# Side-chain changes in a minibinder against an AraC family transcriptional regulator

The surface covered by the binder was a largely helical face of an AraC family transcriptional regulator, with a hydrophobic centre and a rim rich in arginine and lysine. The binder, a 68-residue miniprotein, met it mainly through its second and fourth helices. All structures and outcomes described here were computed, and none was measured in an assay.

Target sequence: MPGSLAPHHLQQALELLLDNRDTPMAIIEIALACNLTRSHFSRAFKLSTGLSPLAWRLKARLEKAKKLLATSLSLTEVGLEAGFCDQSHFTKTFTRLAGMTPKAWRAEQVNGSSQSPY

Starting binder sequence: MSIEEQIREEATRAYREFRRENADGGPVSVFDFFSFFEDEADSNELEPLFADDRLVEQILVDVFDYFN

Predicted starting complex, target first:
């Protein structure tokens, strides 16, 4: 489609954006992999996903953190494993985006979502 | 001026413009700010500031939080 990423480039971009903790690719590197300038890639990515590349990556890190909070990892480990630079940044960002602290989120999962047998 | 300080200065400028464009008082999200900043940075040829995407992410969240 004009302006959006081809499906195979979109799949490739999403895979590259999902955190490879040791060496996450910069957006410009992902754009180059699609044979696009950063500018063109960012626009096409936003048309395809509704979010700019950095916004999408942040959202993906949040979702990964939510999954990791269901495990026994410490809050420090959750933040680092989800790709945040330190626990302070993780806690601030998560609280802003999820509306509660990571600690509260973890506690809510134990008691929270419907446990109704119905 | 350090790279971090340059990113923070540009992010602050972008946030003020973002709010002017959203001055009608509707709720705004950090994701909308990120998308706005990336568009503004592209238009202003700020590509060198994106060398460390984690630093950019941290600063954008910090700027959003400072104003909110």
């Amino acid at each position: 489609m004009p302006g959006s990423l081809a499906p195979h480039h979109l799949q490739q971009a999403l895979e590259l954006l999902l955190d490879n903790r040791d060496t996450p690719m910069a957006i410009i590197e992902i754009a180059l992999a699609c044979n696009l300038t950063r500018s063109h890639f960012s626009r096409a990515f936003k048309l395809s996903t509704g979010l700019s590349p950095l916004a999408w990556r942040l959202k993906a890190r949040l979702e990964k953190a939510k999954k990791l909070l269901a495990t026994s990892l410490s809050l420090t480990e959750v933040g680092l494993e989800a790709g945040f630079c330190d626990q302070s940044h993780f806690t601030k960002t998560f609280t802003r985006l999820a509306g509660m602290t990571p600690k509260a989120w973890r506690a809510e999962q134990v008691n929270g979502s419907s446990q109704s047998p119905y | 001026m350090s790279i971090e300080e340059q990113i923070r200065e540009e992010a602050t400028r972008a946030y003020r413009e973002f709010r002017r464009e959203n001055a009608d008082g509707g709720p705004v999200s950090v994701f909308d700010f990120f998308s706005f900043f990336e568009d503004e940075a592209d238009s202003n040829e700020l590509e060198p500031l994106f060398a460390d995407d984690r630093l950019v992410e941290q600063i954008l969240v910090d700027v959003f939080d400072y104003f909110n």

Each step altered the best design so far, called the parent, and was judged against it.

## 1. E38K and D65E

In helix 2, binder E38 hydrogen-bonded to target S52 and to the backbone of L54 and A55. In helix 4, binder D65 formed a salt bridge with target R96. With E38K and D65E, predicted affinity fell steeply, and the parent was kept.

No reliable bound structure emerged. Lysine cannot accept hydrogen bonds from backbone amides, making E38K the likelier cause, although the changes were not separated.

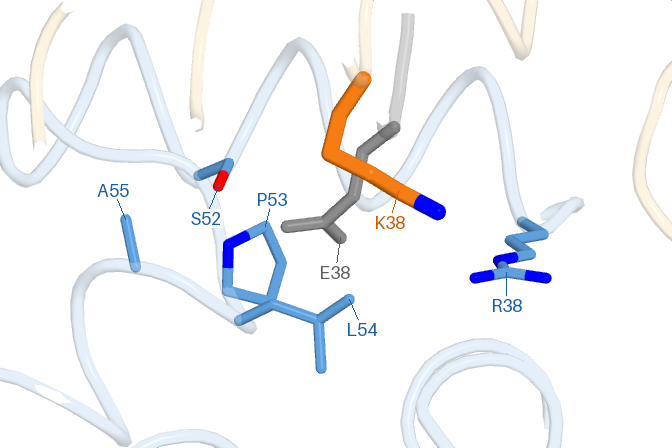
Binder E38K near target R38, S52, L54 and A55, with the old side chain gray, the new one orange and target residues blue. Throughout, dashed lines are the polar contacts of just the one model drawn; the description keeps to bonds found in a majority of the models.

## 2. F34R and D42T

Binder F34 rested on target L54, A55 and L58, while binder D42, further along helix 2, paired with target R38 and touched S39. The predicted consequence of F34R and D42T was greatly weakened binding, and both were discarded.

The complex could not be modelled with confidence. Arginine would have brought charge into a hydrophobic patch, and threonine could not keep the salt bridge, so either may have contributed.

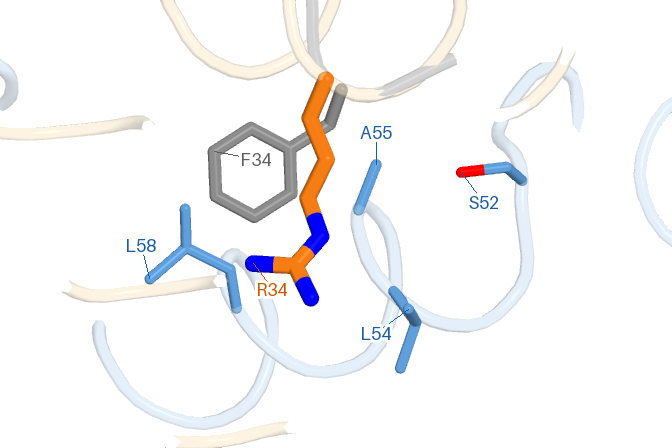
Binder F34R beside target S52, L54, A55 and L58.

## 3. E57L and V61N

In helix 4, binder E57 lay against target L58 and formed a salt bridge with R61, and binder V61 touched target T93. E57L with V61N was predicted to make the binder less potent, so the parent stood.

The leucine packed against target L54 and L58 without the salt bridge, and the asparagine only grazed L58, T93 and R96. Binder V30 also lost contact with target L97. Poorer packing at position 61, the lost charge pair, or both could account for the decline.

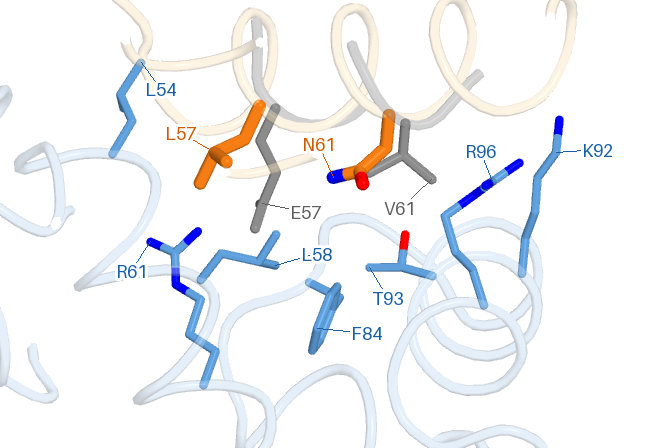
Binder E57L and V61N among target L54, L58, R61, T93 and R96.

## 4. E47A

Binder E47, in helix 3, leaned on target I28. The model estimated that E47A left binding essentially unchanged, and it was not adopted.

Alanine made no lasting contact with the target, suggesting that this peripheral interaction had contributed little.

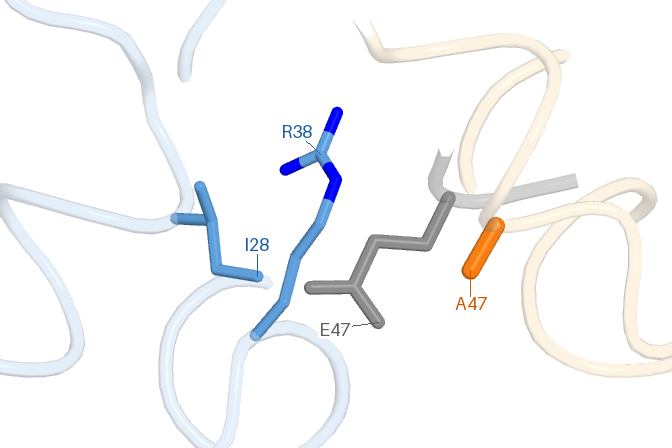
Binder E47A near target I28 and R38.

## 5. F31L and Q58R

Binder F31, in helix 2, sat among target A55, L58, K59 and L97, and binder Q58, in helix 4, touched target H89. Carrying F31L and Q58R, the binder was predicted to bind better, and it became the parent.

Leucine kept the same neighbours, so the site apparently needed no aromatic ring. Arginine retained the contact with H89 and added a salt bridge to target D86. That bridge offered a plausible explanation, but neither change was tested alone.

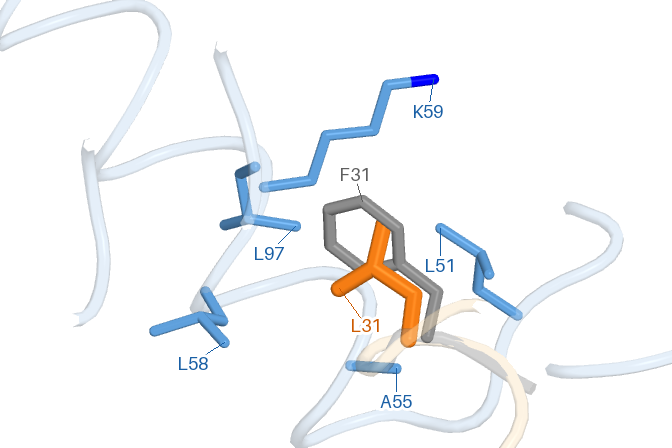
Binder F31L among target L51, A55, L58, K59 and L97.

## 6. L31V and F34G

Binder L31 contacted target A55, L58, K59 and L97, and binder F34, one turn away, covered L54, A55 and L58. Predicted affinity dropped with L31V and F34G, and neither was retained.

Valine reached target L51 but no longer L58, and glycine merely brushed S52 and A55. Shrinking both side chains probably left the hydrophobic centre underfilled, and glycine may also have destabilized the helix.

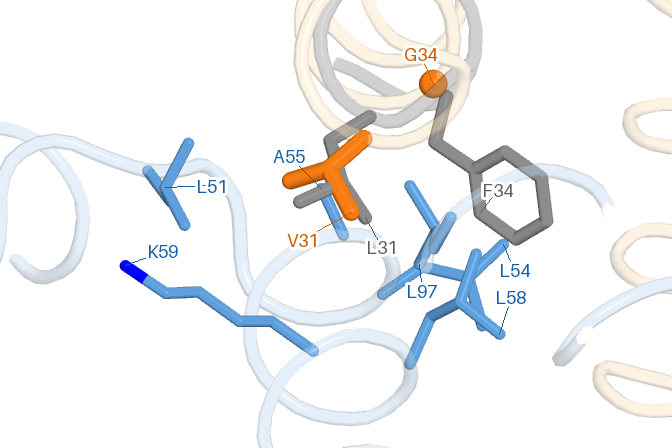
Binder L31V and F34G facing target L51, L54, A55, L58, K59 and L97.

## 7. N68D

The binder's C-terminal residue, N68, made only glancing contact with target R96. The computed effect of N68D was to preserve binding at about the same level, and the parent remained.

Aspartate packed against R96 and formed a salt bridge with it. An ion pair at an exposed, probably mobile chain end may be worth little, particularly as binder D65 already engaged that arginine.

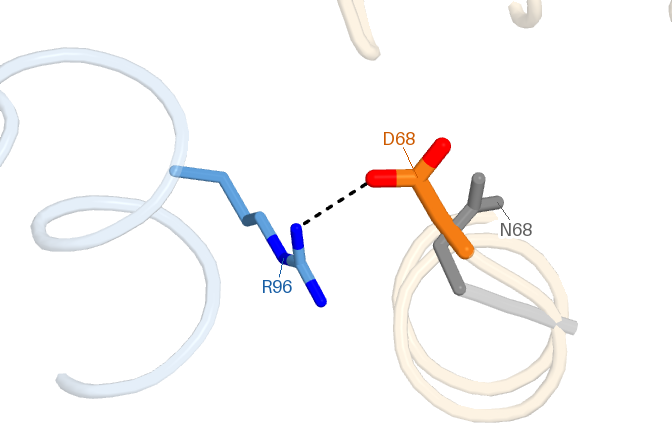
Binder N68D next to target R96.

## 8. D42L

Binder D42, in helix 2, held a salt bridge to target R38. D42L was predicted to render the binder much more potent, and it was carried forward.

Leucine packed against target R38 and S39. Elsewhere, binder D53 gained contact with target I27 and binder R54 hydrogen-bonded to the backbone of target G83, while binder F50 left R38. Covering the aliphatic part of the arginine may have been worth more than pairing with its charge, and leucine also favors a helix more than aspartate does.

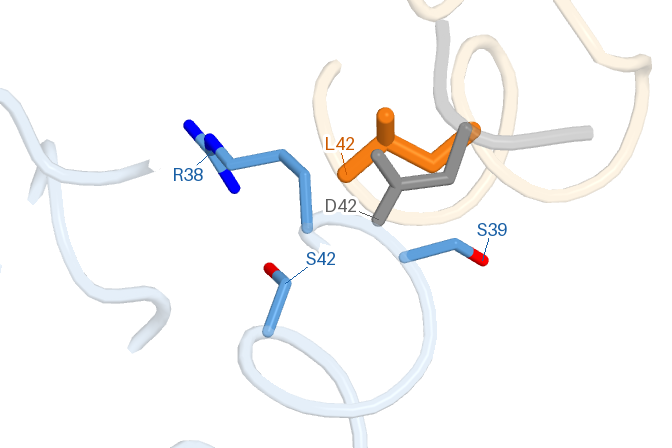
Binder D42L beside target R38, S39 and S42.

## 9. Y66E

Binder Y66, in helix 4, had no persistent contact with the target. By the model's estimate, Y66E made no appreciable difference to binding, and it was set aside.

Glutamate also stayed clear of the target, consistent with a position outside the interface.

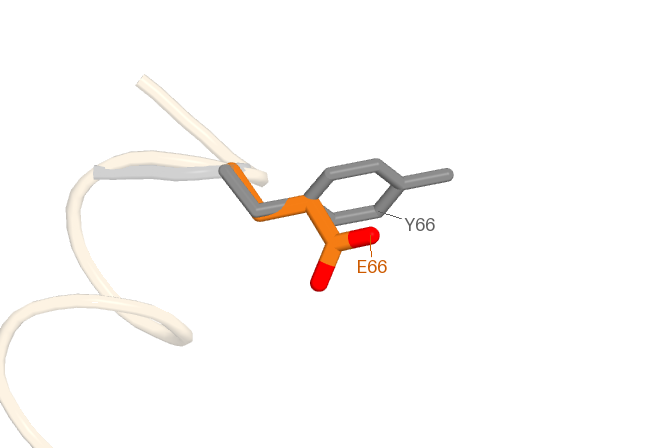
Binder Y66E, with no target residue close enough to be drawn.

## 10. F34M and D65N

Binder F34 lay over target L54, A55 and L58, and binder D65 touched target K92 and paired with R96. With F34M and D65N, the binder was expected to bind better than the parent, which it replaced.

Methionine kept the hydrophobic contacts, and asparagine exchanged the salt bridge for a hydrogen bond to R96. Binder S35 gained packing against target S52, while binder E38, F50 and D53 lost theirs against target L54. A flexible methionine may have fitted the patch more comfortably, but the gain could not be assigned to either change.

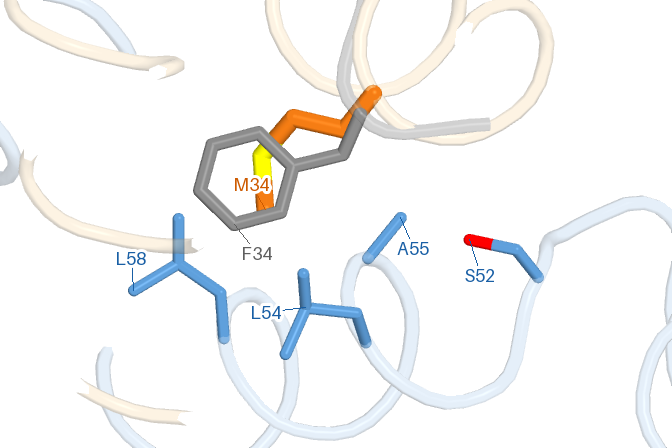
Binder F34M over target S52, L54, A55 and L58.

## 11. V30L and N68D

Binder V30, in helix 2, touched target R96 and L97, and binder N68 just reached R96. Predicted affinity stayed level with V30L and N68D, and the parent was retained.

Leucine met the same partners as valine. Aspartate again formed a salt bridge with R96 without evident benefit, even though binder position 65 was now neutral.

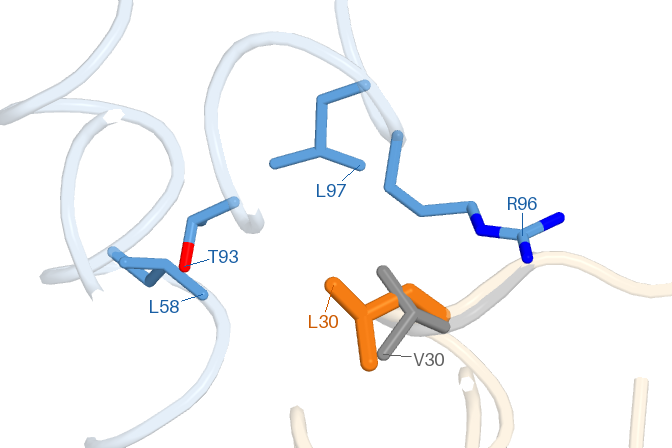
Binder V30L near target L58, T93, R96 and L97.

## 12. E57T

Binder E57 packed against target L58, paired with R61 and hydrogen-bonded to H89. The modelled consequence of E57T was roughly unaltered binding, so glutamate stayed.

Threonine kept only the contact with L58, while binder E38, F50 and D53 regained target L54. The polar interactions were thus either dispensable or offset by this packing. This cast suspicion on V61N in step 3, although position 57 had carried leucine there.

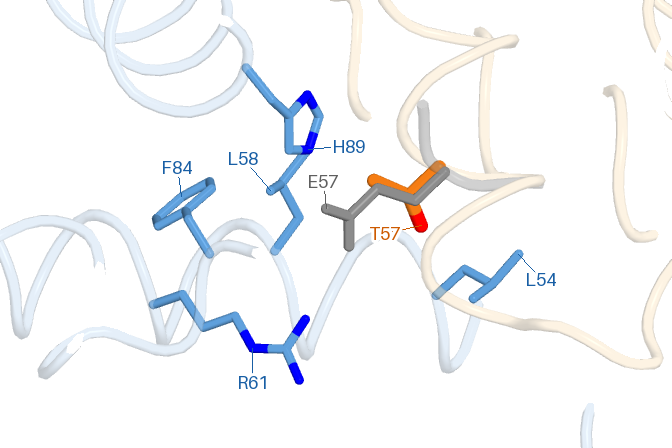
Binder E57T among target L54, L58, R61 and H89.

## 13. A23S and V30L

Binder A23 lay in a loop without stable target contacts, and binder V30 rested against target R96 and L97. A23S with V30L was predicted to leave the binder about equally potent, and the pair was not taken up.

Serine found no steady partner and leucine found no new one, in keeping with the outcome.

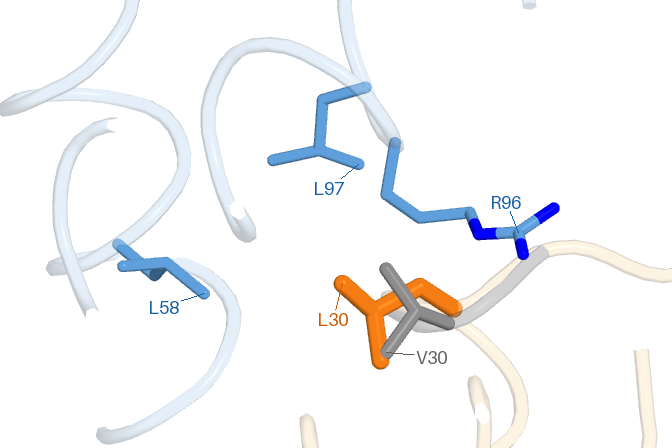
Binder V30L alongside target L58, R96 and L97.

## 14. V30F and E38M

Binder V30 bordered target R96 and L97. Binder E38 paired with target R38, touched S42 and S52, and hydrogen-bonded to S52 and the backbone of L54. The model estimated that V30F and E38M sharply diminished binding, and both were dropped.

Phenylalanine kept the contacts of valine, but methionine retained only packing against S52. Binder S35 also lost a hydrogen bond to S52, and binder L42 lost contact with target R38. Together with step 1, this pointed to the glutamate as an anchor, though a cost from the bulky phenylalanine could not be excluded.

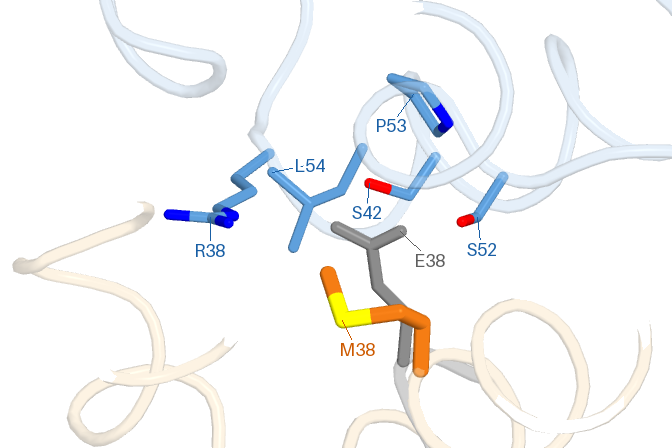
Binder E38M near target R38, S42, S52 and L54.

## 15. R54E and V56A

In helix 4, binder R54 touched target P24 and lay close to the like-charged target R61, while binder V56 touched target L54. Bearing R54E and V56A, the binder was predicted to bind much like the parent, which was kept.

Glutamate formed salt bridges with target R57 and R61, whereas alanine scarcely reached L54. Better charge matching may have been cancelled by lost packing, or neither may have mattered much.

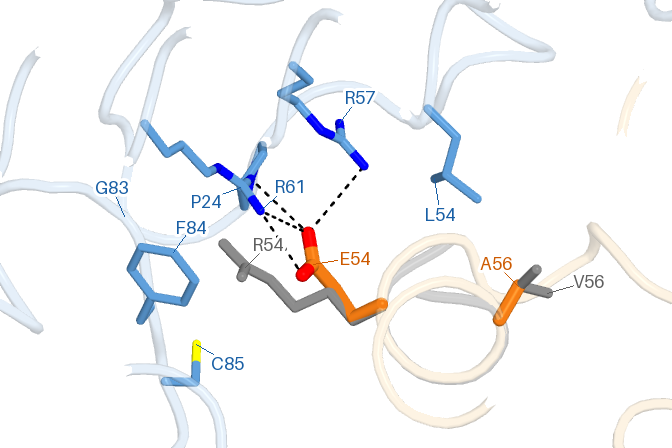
Binder R54E and V56A near target P24, L54, R57 and R61.

## 16. D53V and V61N

Binder D53, in helix 4, packed against target I27, hydrogen-bonded to its backbone and paired with target R57. Binder V61 touched target H89. Predicted affinity declined severely with D53V and V61N, leaving the parent in place.

Valine lost these interactions and touched target L54 instead, while asparagine stayed against H89. Binder E57 also lost contact with target L58. The fall exceeded that in step 3, which shared V61N, implicating the loss of the aspartate, although the parents and accompanying changes differed.

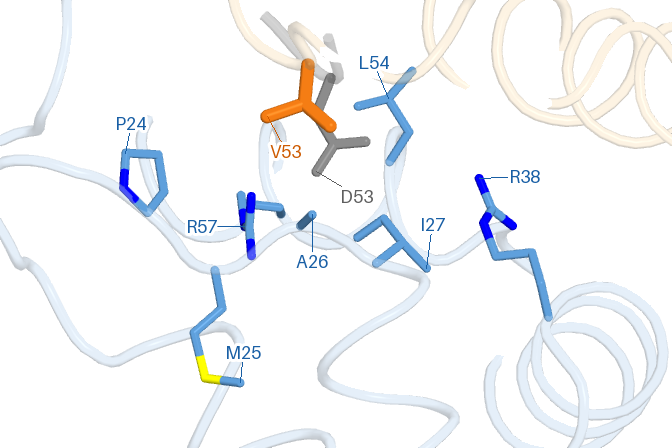
Binder D53V near target I27, R38, L54 and R57.

## 17. V30L

Binder V30 contacted target R96 and L97. The predicted result of V30L alone was essentially the same binding, and it was not carried forward.

Leucine reproduced both contacts, as in steps 11 and 13, so its additional carbon seemed to be tolerated without being useful.

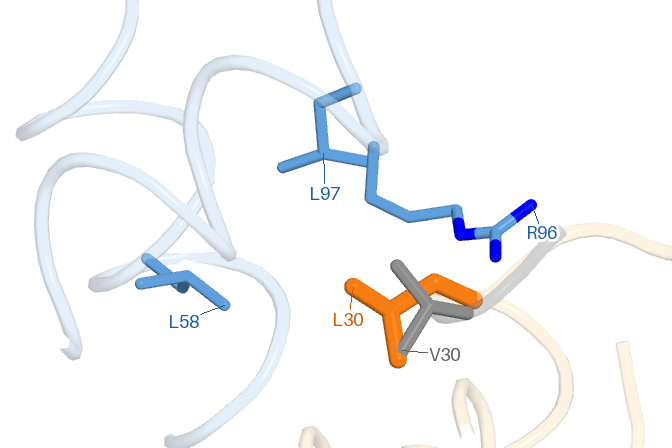
Binder V30L beside target L58, R96 and L97.

## The best design and the preferences of the target

The best design came from step 10 and carried F31L, F34M, D42L, Q58R and D65N. It was predicted to bind far better than the starting design, with a confidently modelled interface.

Final binder sequence: MSIEEQIREEATRAYREFRRENADGGPVSVLDFMSFFEDEALSNELEPLFADDRLVERILVDVFNYFN

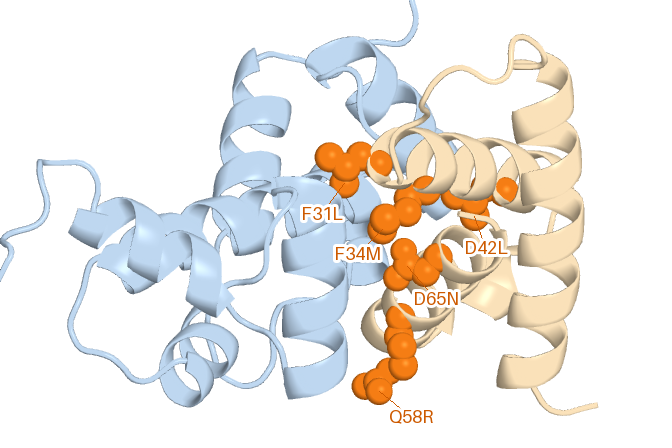
The whole final complex, with the target pale blue, the binder pale orange and side chains differing from the start as orange spheres.

The predictions favored substantial hydrophobic side chains at binder positions 31 and 34, with leucine and methionine covering target L51, L54, A55, L58 and L97 between them. Leucine at binder position 42, against target R38 and S39, gave the only gain traceable to a single change. Valine and leucine served equally at position 30.

Around this core, the predictions favored keeping binder E38, at target R38, S52 and the L54 backbone, and binder D53, at target I27 and R57. Both acids combined a salt bridge with backbone hydrogen bonding, although neither was replaced alone. Binder S35 also hydrogen-bonded to target S52 but was never varied. Arginine at binder position 58, facing target D86, and asparagine at 65, facing target R96, each belonged to a favored pair of changes.

On the evidence of paired changes, the substitutions to avoid were those that removed either anchoring acid, placed arginine or glycine at binder position 34, or put asparagine in place of binder V61. Extra salt bridges from binder positions 54 and 68 brought no predicted gain, so the basic rim of this target did not appear to reward negative charge for its own sake.